# Side-chain swaps in an antibody Fv modelled against the inhibitor of vertebrate lysozyme

## The starting interface

The starting design was a 223-residue antibody Fv modelled against the inhibitor of vertebrate lysozyme from Escherichia coli. All structures and binding outcomes below were computational estimates, and none was measured.

Target: QDDLTISSLAKGETTKAAFNQMVQGHKLPAWVMKGGTYTPAQTVTLGDETYQVMSACKPHDCGSQRIAVMWSEKSNQMTGLFSTIDEKTSQEKLTWLNVNDALSIDGKTVLFAALTGSLENHPDGFNFK

Starting design: VH: QVQLQESGPGLVKPSETLSLTCTVSGFSVSKSDLHWVRQAPGKGLEWLGVIYRAGKTDYNTPFTSRLTISVDTSKNQFSLKLSSVTAADTAVYYCARSRRQAIDHWGQGTLVTVSS VL: EIVLTQSPDFQSVTPKEKVTITCRASQSVEKDLHWYQQKPDQSPKLLIKHASELASGIPSRFSGSGSGTDFTLTINSLEAEDAATYYCQQTYFPISTFGQGTKLEIK

The two are predicted to dock like this:
């Protein structure tokens, strides 16, 4: 039985093209494709559309590198948020993946909540209409 | 100064639950990646699992059904419970902290013997 | 499971000689490979992190190299206090593993 994960989207026959487009132009670390340490996917409804929201972190270094991905199975749309913390400055850098001004504020909120753990702690709190 | 110290019973009967506590000072358990590692007498190191600062855990495959790692923030402690023990679980148990993947501080270790 | 195989298992060494210990991973672990020293009746101590980065307080006679699957720990001029068992550890995968250990003794 395969979990629904960021890595499974990267490798899936029907999802790998969308995943590759989401990460296009960005140099993500190899652990993202290999799976990382992940949480169970969460279902979120925004308006009339349902999304699967996934998060993962660098194995044994969850405080420094993290990623969240939001995927609509119906439309095969993928967006993401990748975070790193610089070792020397402790400054966080956020990289939005396949996200532009057209993505709703609700969608960006869900990605950030998944990245930070708020979605896991409040799974029913992010179904925005 | 970072310190970790294991505590718990040194003798556990077969089929019972091994329970250890690691008391830490010099850092907060709620902001740390925390490990348990064991070493059977005369043998090498065996990684048991980790609990990350967000509460996520990863357990070594043979232990996924028997091992629980948890944190008590109010006491600045984390713990190990290993159920259904046998003589094969006799070992020195270390608690440890990692930063950026590497374990930079280890407890003294405590010997736990599983015997009737 | 990722297996780390160290070589040799045991070595009897002369002080001031150069000592090389290897660690081979069954799959690439990139540079997420760390080395520990454990003296008799003591807890392990971190020597090298991320294949080649010397840990704080560790003498410069220790060094590490490698990436992917093949890694080396070198002690350039062995001291008597370096008699210990040495372990490699990979943290590339969520389930971490240690090598079986290499024991160094003084002749």
């Amino acid at each position: 039985q395969d979990d629904l994960t960021i890595s499974s989207l990267a490798k899936g026959e029907t999802t790998k093209a969308a995943f590759n487009q989401m990460v296009q132009g960005h140099k993500l670390p190899a652990w993202v494709m290999k799976g990382g340490t992940y949480t169970p996917a969460q279902t979120v409804t925004l308006g009339d559309e349902t999304y699967q929201v996934m998060s993962a972190c660098k194995p044994h270094d969850c405080g420094s590198q993290r990623i969240a991905v939001m995927w609509s199975e119906k439309s095969n749309q993928m967006t993401g948020l990748f975070s790193t913390i610089d070792e020397k400055t402790s400054q966080e850098k956020l990289t939005w993946l396949n996200v532009n001004d057209a993505l709703s504020i609700d969608g960006k909120t869900v990605l950030f909540a998944a990245l930070t753990g708020s979605l896991e702690n409040h799974p029913d709190g992010f179904n925005f209409k | 100064q970072v310190q970790l110290q294991e505590s718990g019973p040194g003798l556990v009967k077969p089929s019972e639950t091994l329970s250890l506590t690691c008391t830490v000072s010099g850092f907060s358990v709620s902001k740390s990646d925390l490990h348990w590692v064991r070493q059977a007498p005369g043998k090498g190191l065996e990684w048991l699992g980790v609990i990350y600062r967000a509460g996520k855990t990863d357990y070594n495959t043979p232990f996924t059904s028997r091992l629980t790692i948890s944190v008590d923030t109010s006491k600045n402690q984390f713990s190990l419970k290993l159920s259904s023990v046998t003589a094969a679980d006799t070992a020195v148990y270390y608690c440890a902290r990692s930063r950026r993947q590497a374990i930079d501080h280890w407890g003294q270790g405590t010997l736990v013997t599983v015997s009737s | 499971e990722i297996v780390l195989t160290q070589s040799p298992d045991f070595q009897s060494v002369t002080p001031k000689e150069k000592v090389t210990i290897t660690c081979r991973a069954s799959q690439s672990v990139e540079k997420d490979l760390h080395w520990y020293q454990q003296k008799p009746d003591q807890s392990p101590k971190l020597l090298i992190k991320h294949a080649s980065e010397l840990a704080s307080g560790i003498p410069s006679r220790f060094s590490g190299s490698g990436s992917g699957t093949d890694f080396t720990l070198t002690i350039n001029s062995l001291e008597a206090e370096d008699a210990a068992t040495y372990y490699c550890q990979q943290t590339y995968f969520p389930i971490s593993t240690f090598g079986q250990g290499t024991k160094l003794e003084i002749k």

Binder residues carry the prefix H: (heavy chain) or L: (light chain), and target residues carry none. Numbering is sequential along each chain and follows no antibody scheme.

The Fv sat around target residue H60. H:W47, H:Y52, H:Q101 and L:T91 packed against this histidine, while H:Y52, H:Q101 and the backbones of L:F93 and L:P94 made hydrogen bonds with it. In CDR-H2, H:Y52, H:K56 and H:D58 met T37, and H:R53 lay against G63. H:R100 formed salt bridges with D61 and E87, and L:Y92 rested on K34.

Each variant was made from the best design at that point, called the incumbent, and replaced it only if predicted to bind better.

## The H60 loop and the surface facing CDR-H2

The H:Q101E/L:T91S variant was predicted to be a far worse binder than the starting design. H:Q101, in CDR-H3, had hydrogen-bonded to the backbones of P59 and H60 and lain against H60 and D61, while L:T91 had flanked H60. The variant could not be placed reliably on the target. A negative charge near D61 and the loss of a methyl group beside H60 were both plausible causes.

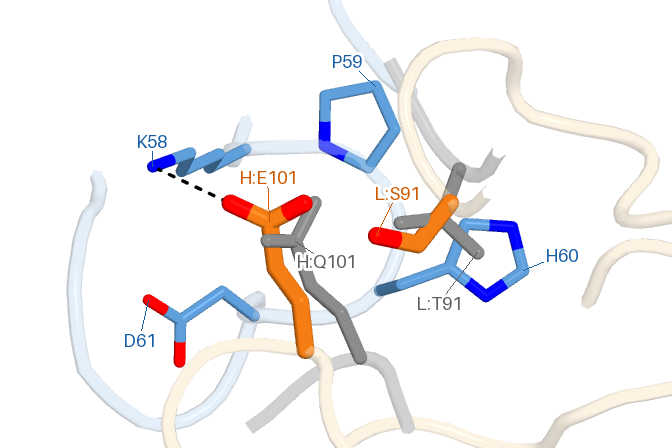
H:Q101E and L:T91S are shown near K58, P59, H60 and D61, with old side chains in gray, new ones in orange and target residues in blue. Only one of the repeated predictions is pictured each time, with dashes for its possible hydrogen bonds; the description keeps to bonds found in a majority of the models.

With H:K31R and H:K56I, the modelled association seemed to hold, and the incumbent stayed. Neither residue at H:31, in CDR-H1, engaged the target steadily. H:I56 extended the lysine's packing from T37 to Y38 and T39, and H:D33 gained a hydrogen bond to the C62 backbone, but the broader contact brought no evident benefit.

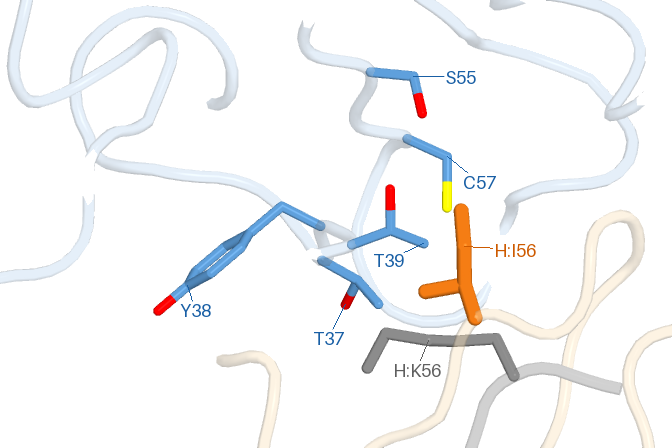
H:K56I is shown with T37, Y38, T39, S55 and C57.

Introducing H:A54R left the predicted affinity about the same, so the swap was not kept. Alanine had made no steady contact, whereas arginine reached the backbones of L115 and T116 with hydrogen bonds. H:K56 meanwhile traded its T37 contact for a salt bridge with E120. The new arginine also approached R66, and repulsion between the two may have offset the gains.

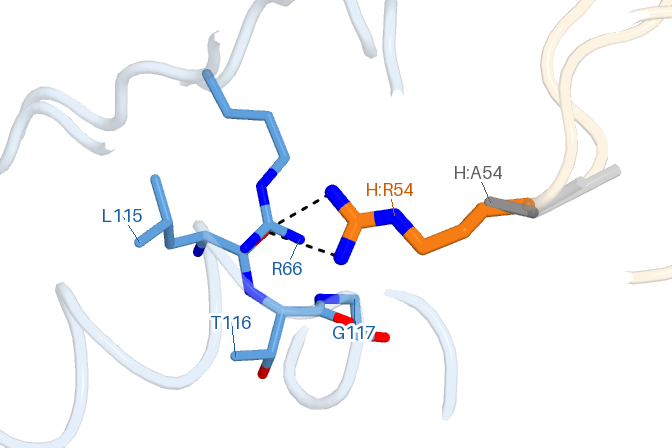
H:A54R is shown with R66, L115, T116 and G117.

The H:K56F/L:T91I/L:F93L variant, set against the incumbent, was computed to be a far weaker binder. H:K56 had touched T37, and both CDR-L3 residues had contacted H60. No dependable arrangement of the complex emerged. The larger isoleucine might have crowded H60, although any of the three swaps could have been responsible.

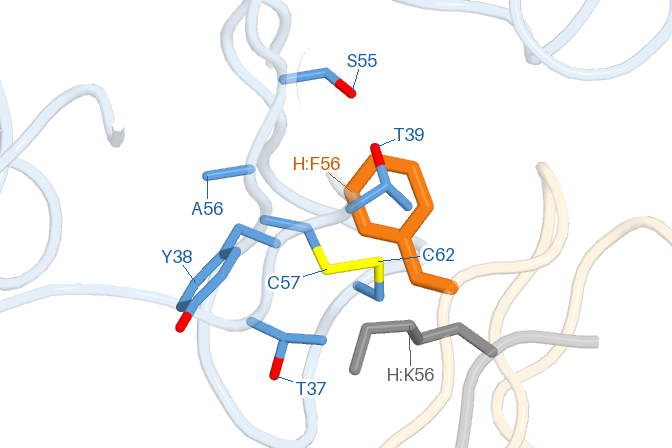
H:K56F is shown with T37 to T39, S55 to C57, and C62.

Predicted binding strength for the H:R53Q/H:K56R/L:I95V variant seemed level with that of the incumbent, which was retained. H:R56 left T37 for T39, formed a salt bridge with E120, and hydrogen-bonded to S55 and the A114 backbone. H:Q53 only grazed G63, L:95 remained without steady contact, and L:P94 lost its packing on P59. The gains and losses may have cancelled.

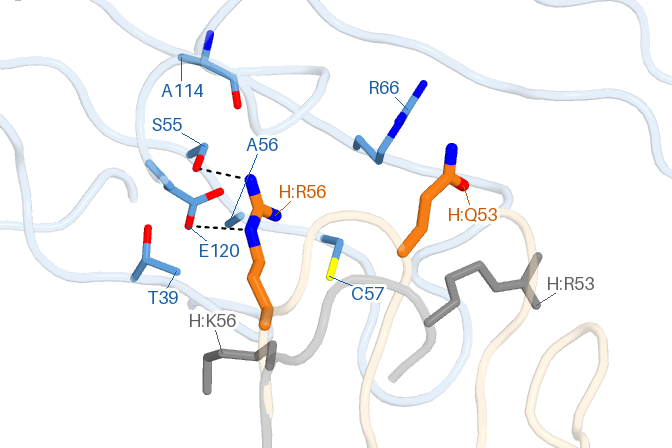
H:K56R and H:R53Q are shown with target residues including T39, S55, R66, A114 and E120.

The H:Y52I variant was predicted to bind the target less well than the incumbent. Tyrosine had spanned T37, H60 and C62 and hydrogen-bonded to the H60 backbone, whereas isoleucine kept only C62. The short, branched side chain apparently could not replace the reach of the ring and its hydroxyl, even with a new salt bridge between L:D32 and K58.

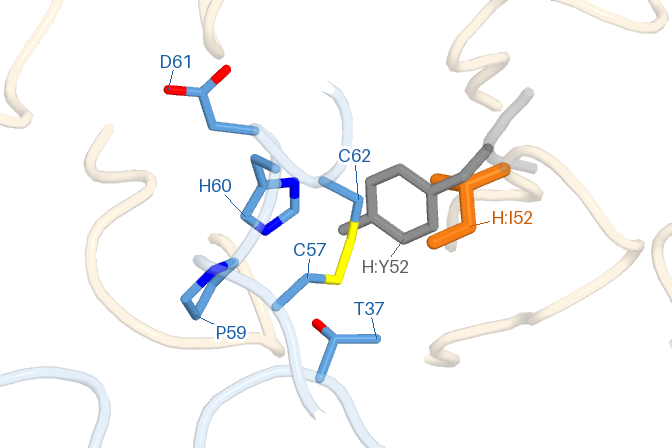
H:Y52I is shown with T37, C57 and P59 to C62.

## CDR-L3 and its neighbours around K34 and H60

With L:F93P and L:S96L, the modelled association seemed to deteriorate sharply. The L:F93 backbone had hydrogen-bonded to H60, which L:S96 had only brushed, and the variant's position was too uncertain to assign contacts. Proline restricts the backbone and may have reshaped the loop, or leucine may have been too bulky beside the histidine.

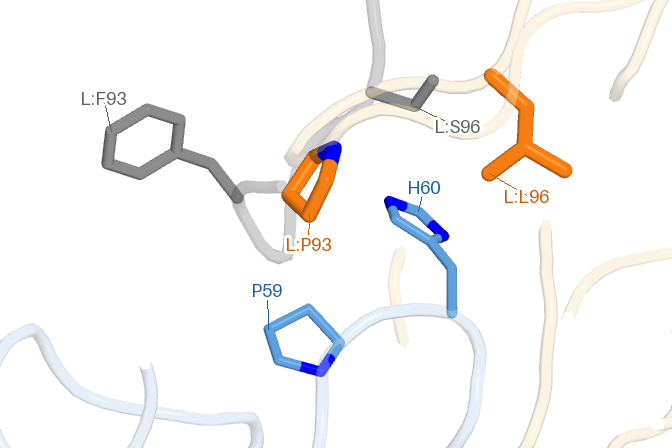
L:F93P and L:S96L are shown with P59 and H60.

Introducing L:Y92E raised the predicted affinity, and this variant became the incumbent. Glutamate preserved the tyrosine's packing against K34 and added a salt bridge to it. L:E30 also paired with that lysine, and L:F93 packed against it. Since the swap was made alone, the gain could be assigned to it, most likely through charge complementarity with K34.

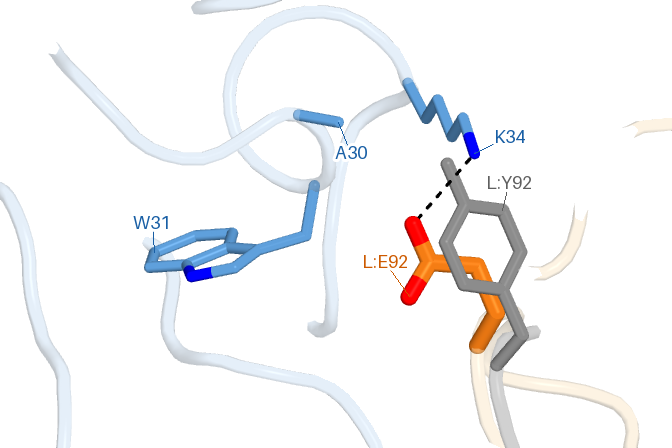
L:Y92E is shown with A30, W31 and K34.

The H:Y52I/L:S28Y/L:F93Y variant, set against the new incumbent, was a weaker binder in the prediction. H:I52 again touched only C62. L:Y28, in CDR-L1, preserved a backbone hydrogen bond to K34, and L:Y93 preserved one to H60, but K34 lost both its packing with L:93 and its salt bridge with L:E30. The heavy-chain swap, already unfavorable alone, probably contributed, as may the looser hold on K34.

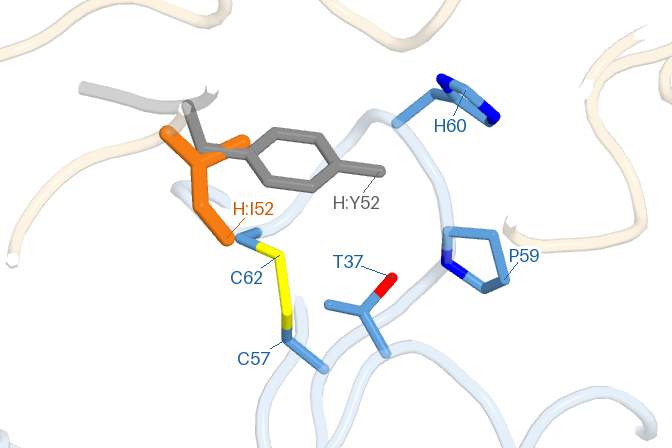
H:Y52I is shown with T37, C57, P59, H60 and C62.

## CDR-H2 between T37 and E120

Computed binding strength for the H:R53Q/H:A54R/H:K56L variant seemed higher than for the incumbent, and all three swaps were carried forward. Unlike alanine, H:R54 reached the target, making a hydrogen bond to the L115 backbone and a salt bridge with E120, though it lay close to R66. H:L56 covered T37 and T39, where the incumbent's lysine had met only T39. H:53 had no steady contact before or after.

When H:A54R had been made alone, E120 had paired with H:K56. Removing that lysine may have freed E120 for the arginine, and removing H:R53 may have eased local positive charge, but no variant isolated either effect.

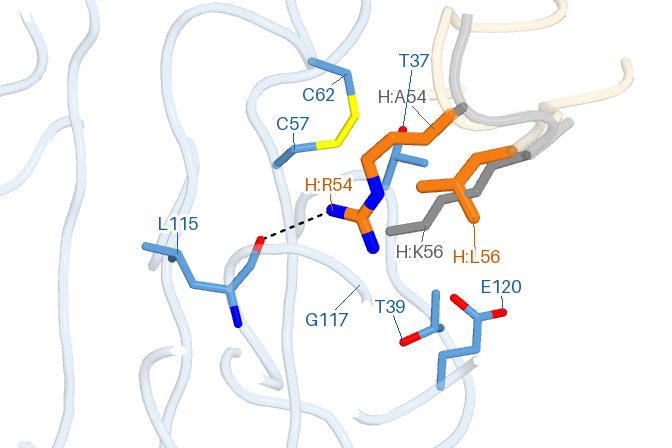
H:K56L and H:A54R are shown with target residues including T37, T39, L115 and E120.

The H:G55D/H:L56I variant was predicted to be a better binder than the incumbent and took its place. Neither glycine nor aspartate at H:55 made lasting contact with the target. H:I56 kept T39 but gave up T37, and H:D33 came near the like-charged D61. These contacts did not explain the improvement.

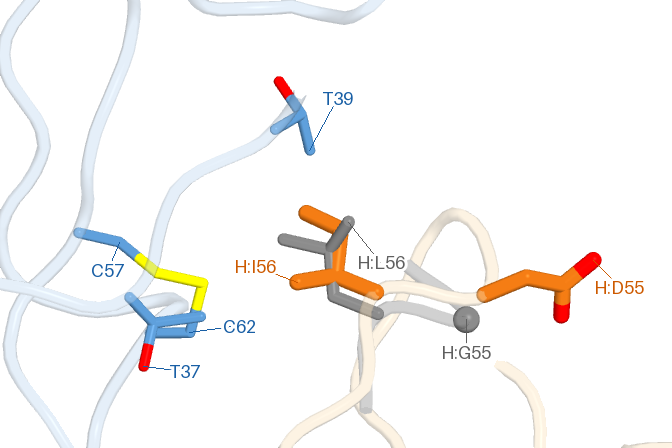
H:L56I and H:G55D are shown with T37, T39, C57 and C62.

## The charged flanks at K34 and E120

With L:E92A and L:P94E, the predicted association seemed to weaken. Alanine lost the packing and salt bridge with K34, and the L:E30 bridge disappeared too. L:E94 retained G36 and the backbone hydrogen bond to H60, but not the proline's contacts with T37 and P59. The result was consistent with a benefit from acidic residues near K34, although the loss of proline could also have mattered.

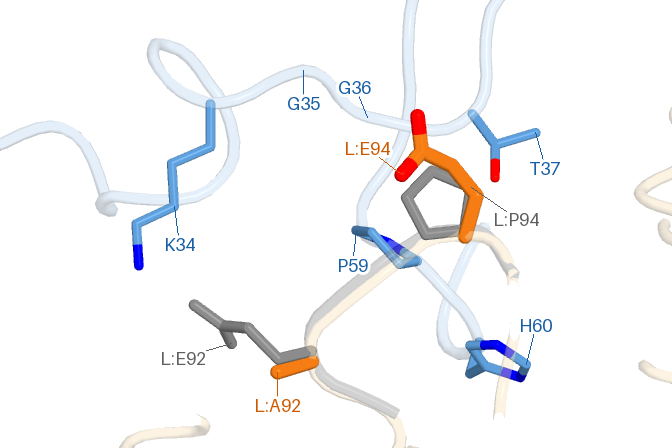
L:P94E and L:E92A are shown with K34 to T37, P59 and H60.

Introducing H:R54G, H:D55G and H:I56R lowered the expected affinity. Glycine at H:54 gave up the arginine's contacts with L115, T116, G117 and E120. H:R56 stayed against T39 and took over the E120 salt bridge, while H:Y52 lost its hydrogen bond to the H60 backbone. A bridge to E120 therefore appeared insufficient by itself, and two adjacent glycines may also have loosened the loop.

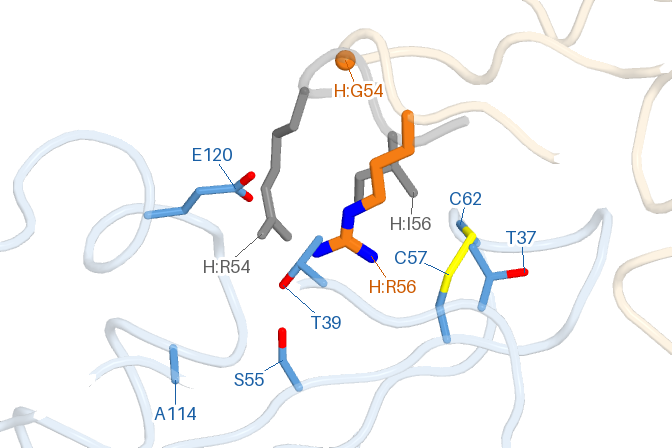
H:I56R and H:R54G are shown with target residues including T37, T39, A114 and E120.

## The side chains enclosing H60

The H:Y52Q/L:E92N variant, set against the incumbent, was modelled as a slightly weaker binder. H:Q52 touched C62 but no longer T37 or H60, and L:N92 offered K34 a hydrogen bond in place of packing and a salt bridge. That remaining polar contact may have softened the loss, but the two swaps could not be separated.

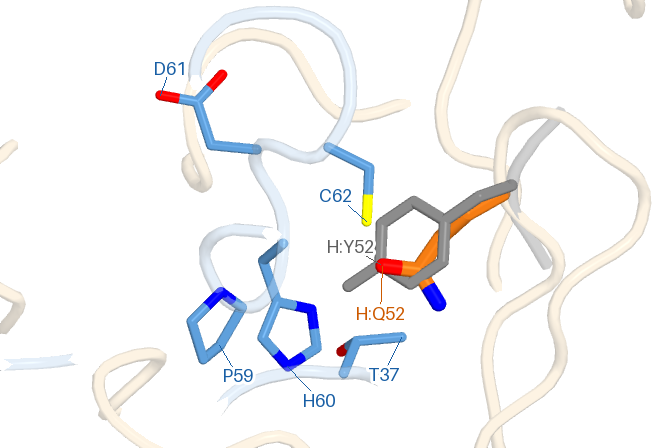
H:Y52Q is shown with T37 and P59 to C62.

Predicted binding strength for the H:Y52L/H:R99H variant seemed on a par with that of the incumbent, which stayed. Leucine kept only T37 of the tyrosine's partners. In CDR-H3, H:H99 hydrogen-bonded to E87 where arginine had made no steady contact, and H:R100 gained contacts with D61 and S64. These additions may have compensated, or leucine may have fitted H:52 better than isoleucine had.

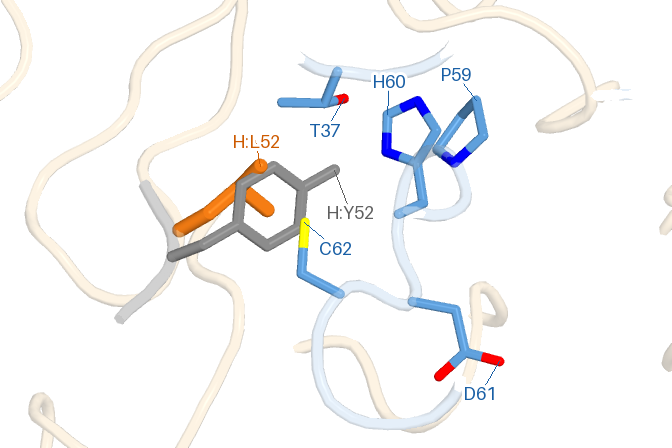
H:Y52L is shown with T37 and P59 to C62.

The H:Q101Y/L:S96Q variant was predicted to be a far worse binder than the incumbent. H:Q101 had hydrogen-bonded to the backbones of P59 and H60, and L:S96 had lain at the edge of H60. No trustworthy model of the new interface was obtained. Both swaps added bulk beside the histidine, which suggested crowding without showing which was responsible.

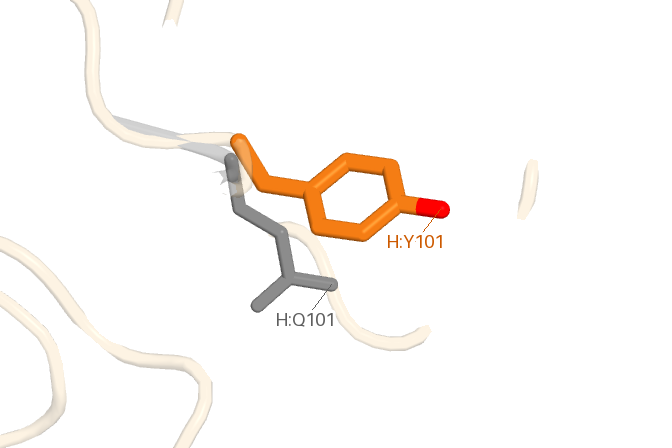
H:Q101Y is shown with the incumbent laid onto the variant's pose.

## The final design and the target's preferences

The best design overall was the one produced by H:G55D/H:L56I. It differed from the start by H:R53Q, H:A54R, H:G55D, H:K56I and L:Y92E, and was predicted to bind far better, with a confidently modelled interface.

Final design: VH: QVQLQESGPGLVKPSETLSLTCTVSGFSVSKSDLHWVRQAPGKGLEWLGVIYQRDITDYNTPFTSRLTISVDTSKNQFSLKLSSVTAADTAVYYCARSRRQAIDHWGQGTLVTVSS VL: EIVLTQSPDFQSVTPKEKVTITCRASQSVEKDLHWYQQKPDQSPKLLIKHASELASGIPSRFSGSGSGTDFTLTINSLEAEDAATYYCQQTEFPISTFGQGTKLEIK

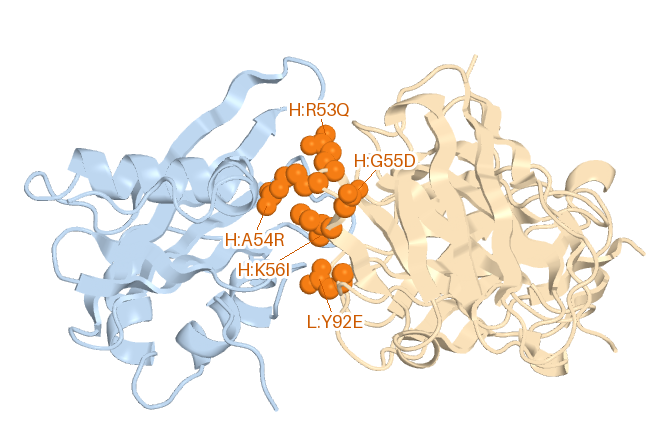
The final complex is shown with the target in pale blue, the binder in pale orange and the side chains that differ from the start as orange spheres.

The predictions favored keeping the enclosure of H60 by H:W47, H:Y52, H:Q101, L:T91 and the backbone of L:F93 and L:P94. Tyrosine was the best-supported residue at H:52, although leucine was tolerated alongside H:R99H. On one flank, they favored an acidic side chain at L:92 facing K34, the only gain traced to a single swap. On the other, they favored arginine at H:54, reaching L115 and E120, combined with an aliphatic residue at H:56 against T39. H:Q53 and H:D55 accompanied these gains without steady contacts of their own.

The predictions argued against isoleucine at H:52 and against combinations that removed L:E92 or H:R54. Above all, they disfavored changes of size, charge or backbone freedom close to H60: every variant with a large predicted loss carried two swaps among H:101, L:91, L:93 and L:96.